The target is immunodominant antigen B from Staphylococcus.

Target sequence: MKKVIAATGVTLTLALSASVLPANNDAGNEAHAATQPYYNYTGYTANDSSFFVDPNFVRAVKYHNVTFNGYKIQGQHQAVPNSTKNIQVYDQLIAINKETNNAVSASFPINQGQISREAIENAYGTDYEFASEKNSKDTGMMTYEFDGSTVNIEIYHNMADSATIT

Starting minibinder sequence: MTAEEIVARIREILEDHGPGDREAFEEVRELARELLAQLDVTGQNADKLRRYAAPDAEPLYQYSLWADYLIYAQWLLEEARQ

All structures and binding outcomes here are computational predictions, and none has been measured.

Round 1: Would one anticipate the R51E variant to bind less well than the starting design?

Prediction: Yes, weaker binding is anticipated. Arg51, in the binder's third helix, forms a salt bridge with target Glu133 and rests against Tyr156. The variant cannot be placed reliably, plausibly because glutamate turns that attraction into repulsion. The starting design remains the running best.

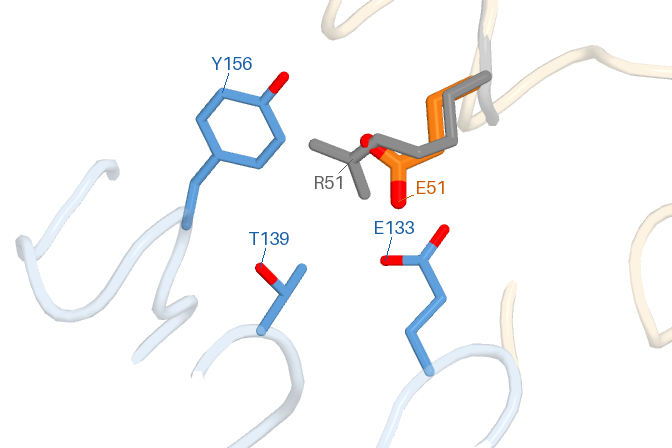
R51E laid onto the earlier pose, with the old side chain gray, the new one orange, and target Glu133, Thr139 and Tyr156 blue. Each close-up shows one of several predicted models, with close polar atoms joined by dashes; only those that persist from model to model count as bonds in the text.

Round 2: Can you tell me if L70K compromises binding?

Prediction: Yes, modelled binding is compromised. Leu70, in the binder's fourth helix, only grazes target Gln88 and Leu93. With lysine, no clear binding arrangement emerges. A charge may be costly so close to the target's hydrophobic leucine.

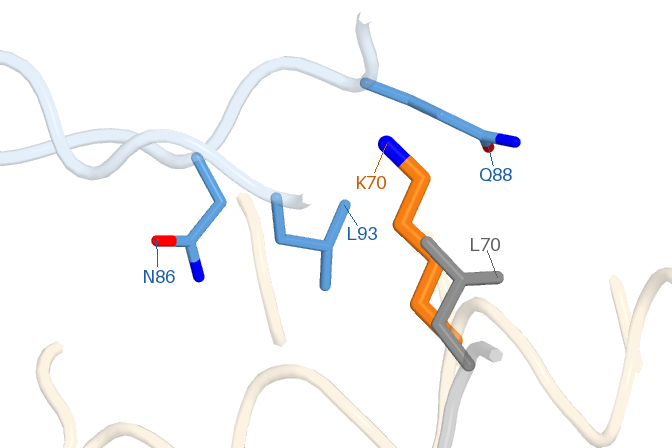
L70K with target Asn86, Gln88 and Leu93.

Round 3: Does L14N reduce binding to the target?

Prediction: Yes, it is expected to. Leu14, in the binder's first helix, hydrogen-bonds to target Asn86 through its backbone. Asparagine could offer the same bond, yet the variant's placement is uncertain, suggesting that a hydrophobic side chain matters here too.

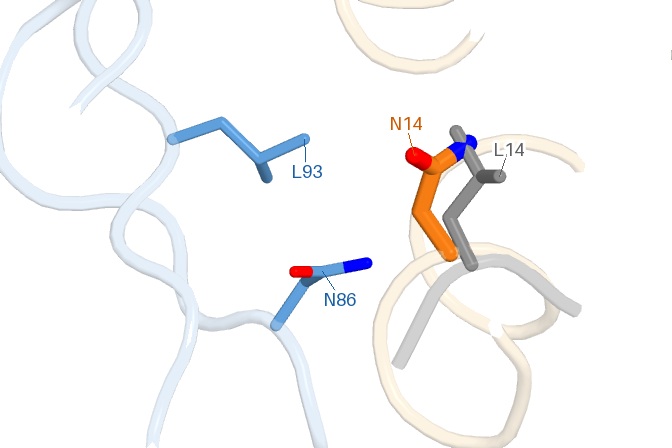
L14N with target Asn86 and Leu93.

Round 4: Briefly, what does R11A do to binding?

Prediction: Essentially nothing, so the mutation is set aside. Alanine removes the hydrogen bond from Arg11, in the binder's first helix, to target Gln88. The binder shifts and its Gln44 settles against target Gln112, which may offset the loss.

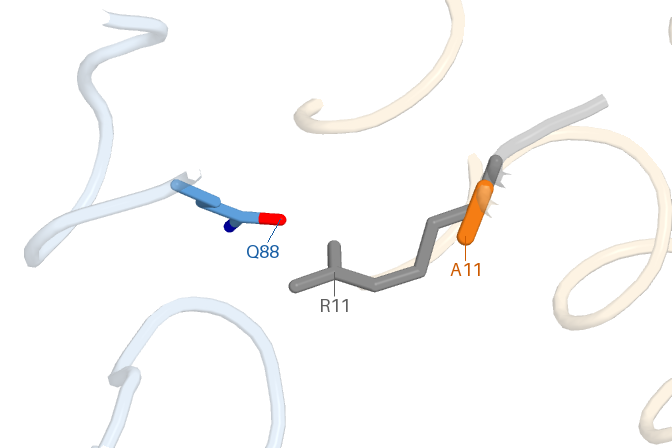
R11A with target Gln88.

Round 5: In which direction does L70Q shift affinity?

Prediction: Downward; affinity likely drops. Binder Leu70's light contact with target Gln88 and Leu93 gives way to a poorly defined complex. Glutamine is neutral, so charge alone cannot explain both losses here. Leucine's hydrophobic character probably helps, at the interface or within the binder's fold.

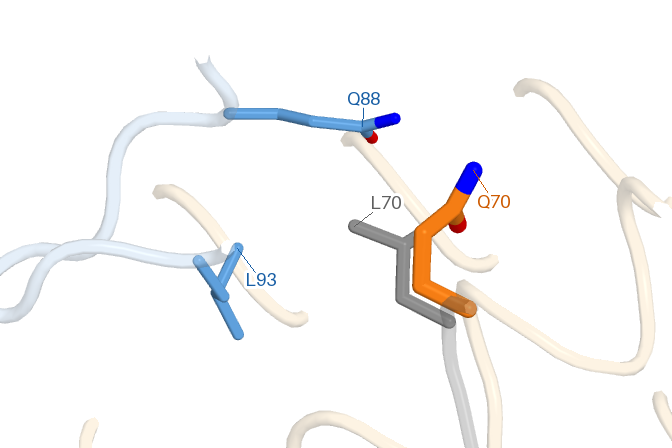
L70Q with target Gln88 and Leu93.

Round 6: Would one expect the Y72W variant to bind less well than the running best?

Prediction: Yes, weaker binding is expected. Tyr72, in the binder's fourth helix, hydrogen-bonds to the backbone of target Asp161. The tryptophan variant finds no convincing fit, perhaps because its larger double ring is hard to accommodate.

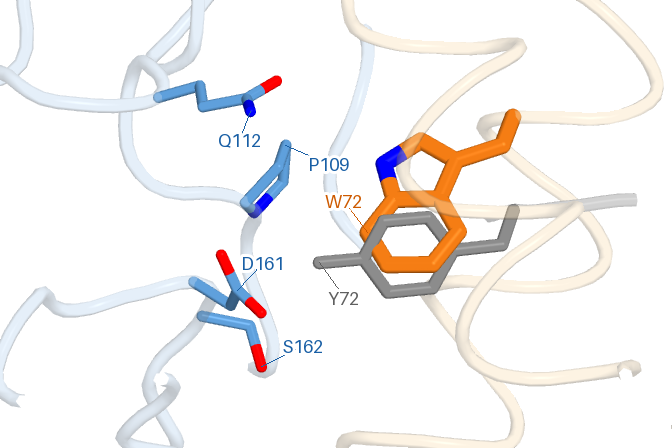
Y72W with target Pro109, Gln112, Asp161 and Ser162.

Round 7: Can you tell me whether A67M compromises binding?

Prediction: Yes, computed binding suffers. Ala67, also in the binder's fourth helix, nestles against target Leu93. With methionine, the docking becomes unreliable. Both side chains are hydrophobic, so the likely problem is a lack of room.

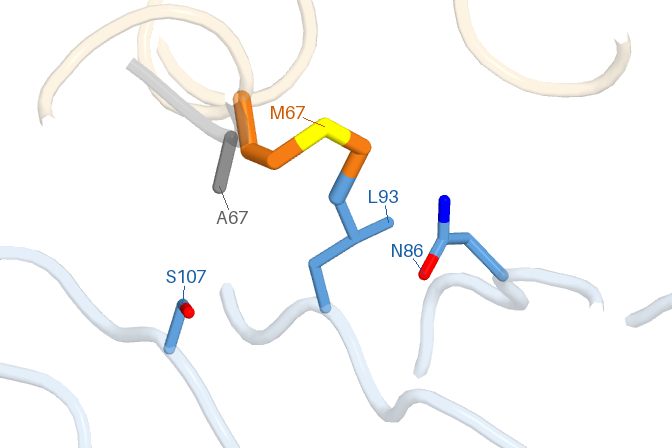
A67M with target Asn86, Leu93 and Ser107.

Round 8: Does Y63R reduce binding?

Prediction: Yes, it reduces modelled binding. Tyr63, at the start of the binder's fourth helix, hydrogen-bonds to target Ser105 and lies against Thr164. The variant has no trustworthy position on the target. A flexible, charged arginine may be a poor substitute for the flat ring against these strands.

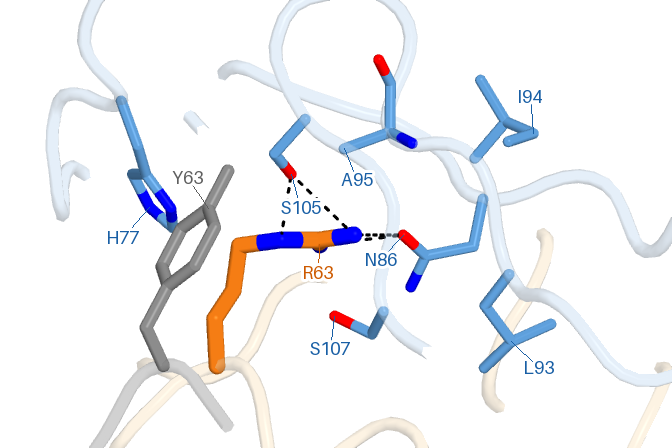
Y63R with target residues including Leu93, Ala95, Ser105 and Ser107.

Round 9: In short, how does L65Q affect binding?

Prediction: It greatly improves computed binding, and the variant becomes the running best. In the binder's fourth helix, leucine and glutamine alike only brush target Glu154, so the contacts do not explain the gain. A polar amide may simply be more comfortable beside a carboxylate.

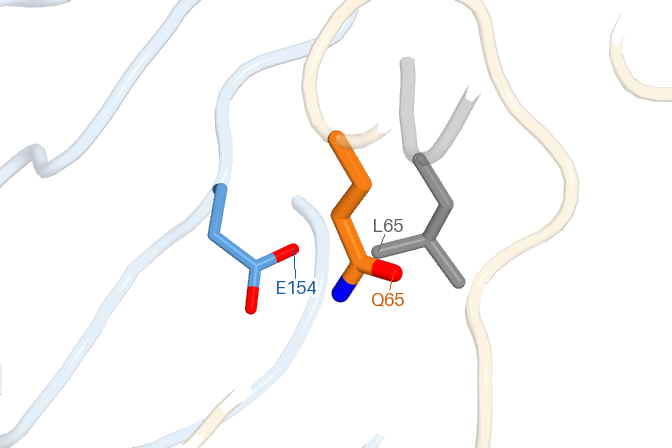
L65Q with target Glu154.

Round 10: Which way does Y72M move affinity?

Prediction: Neither way; affinity is likely unchanged, and tyrosine stays. In the running best, binder Tyr72 now leans on target Pro109. Methionine makes no lasting contact, but binder Ser64 gains a backbone hydrogen bond to target Ser162, and binder Gln65 packs against target Glu154. These may compensate. Tryptophan was tried before L65Q, so the two replacements are not directly comparable.

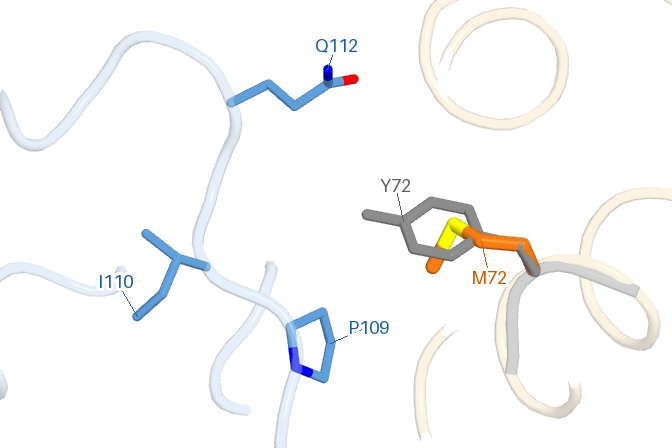
Y72M with target Pro109, Ile110 and Gln112.

Round 11: Would one anticipate weaker binding from Q62T than from the running best?

Prediction: No, one would anticipate better binding, and Q62T is carried forward. In this binder loop, threonine keeps glutamine's packing against target Met141 and adds a hydrogen bond to Glu154. Its methyl and hydroxyl groups seem suited to these neighbouring nonpolar and acidic residues. Elsewhere, binder Tyr72 gains a hydrogen bond to target Gln112, while binder Ala67 loses contact with target Ser107.

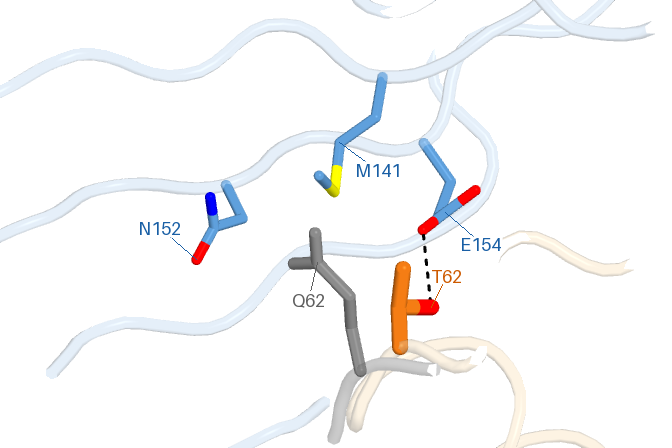
Q62T with target Met141, Asn152 and Glu154.

Round 12: Can you tell me if L14V compromises binding?

Prediction: It doesn't; it strengthens modelled binding and joins the running best. Binder Val14 keeps the backbone hydrogen bond to target Asn86 and adds packing against Leu93, while binder Ala67 regains target Ser107. Together with the asparagine result, this suggests a preference for a compact hydrophobic side chain.

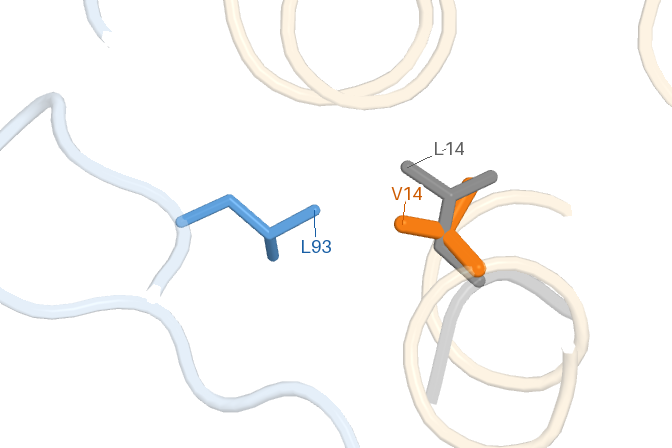
L14V with target Leu93.

Round 13: Does N45H reduce binding to the target?

Prediction: No, binding is expected to hold, and the running best stays as it is. Asn45, in the binder's third helix, hydrogen-bonds to target Gln112, which histidine only skims. A new salt bridge between binder Asp56 and target Lys134 may make up the difference.

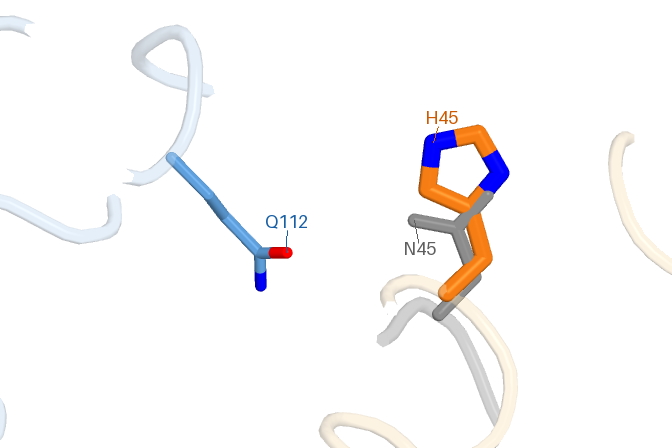
N45H with target Gln112.

Round 14: Briefly, what does N45L mean for binding?

Prediction: It impairs computed binding, so asparagine stays. Leucine makes no stable target contact, and target Gln112 loses its hydrogen bonds to both binder Asn45 and binder Tyr72. Since histidine is tolerated, polarity may matter more here than asparagine's particular bond.

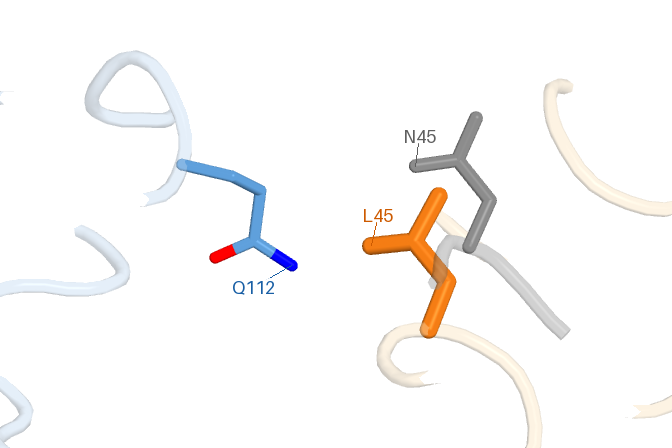
N45L with target Gln112.

Round 15: In which direction does R11K shift affinity?

Prediction: Neither; affinity is likely unchanged, and arginine is kept. Lysine preserves the hydrogen bond to target Gln88, and binder Leu70 now packs against that residue too. As with alanine, the position appears forgiving.

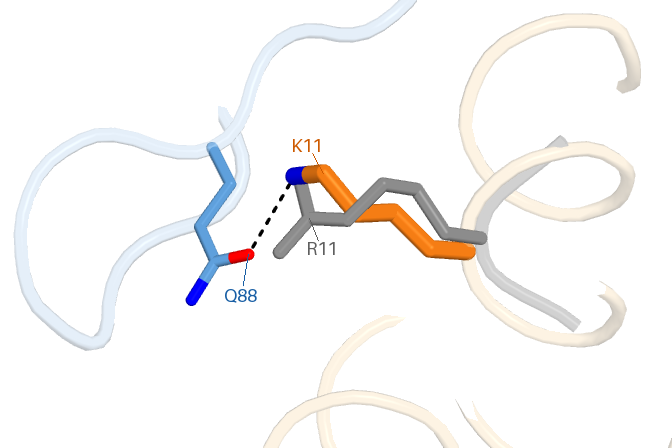
R11K with target Gln88.

Round 16: Would one expect the K48Q variant to bind less well than the running best?

Prediction: No, comparable binding is expected, and lysine is retained. Lys48, in the binder's third helix, lies against target Asp161 and hydrogen-bonds to its backbone. Glutamine also hydrogen-bonds to that aspartate, so the charge may be dispensable. Binder Arg51 and Asp56 gain salt bridges to target Glu133 and Lys134 respectively, while binder Ala67 parts from target Ser107.

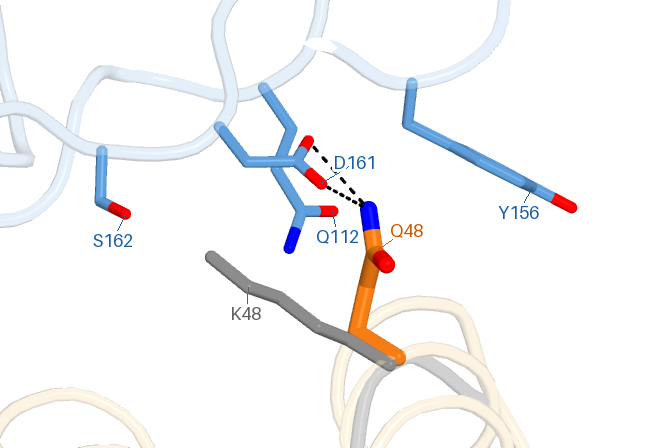
K48Q with target Gln112, Tyr156, Asp161 and Ser162.

The best design overall is L14V+Q62T+L65Q, which has a confidently modelled interface and is predicted to bind far better than the start.

Final sequence: MTAEEIVARIREIVEDHGPGDREAFEEVRELARELLAQLDVTGQNADKLRRYAAPDAEPLYTYSQWADYLIYAQWLLEEARQ

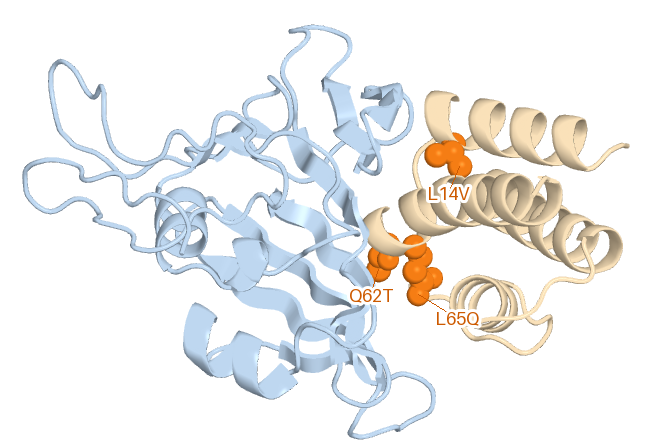
The final complex, with the target pale blue, the binder pale orange, and the side chains from L14V+Q62T+L65Q as orange spheres.

So what does this target want? The predictions favor neutral polar partners for its Glu154: binder Gln65, which brings the largest gain, and Thr62 both hydrogen-bond to it in the final model. Around target Leu93, they favor hydrophobic binder residues of suitable size, namely a compact Val14, a small Ala67 and Leu70.

Much of the remaining interface runs along the binder's fourth helix. Tyr63 now packs against target Ala95, and Tyr72 hydrogen-bonds to target Gln112. Binder Ser64, Asp68 and Gln74 supply hydrogen bonds, and Ile71 and Trp75 supply packing, though these five were never varied. In the third helix, the predictions favor a polar residue at 45 and arginine at 51, which ends up paired with target Asp161. Binder positions 11 and 48 tolerate the replacements tried.

On the binder, the predictions argue against a negative charge at 51, polar replacements at 14 or 70, extra bulk at 67 or 72, arginine at 63 and leucine at 45.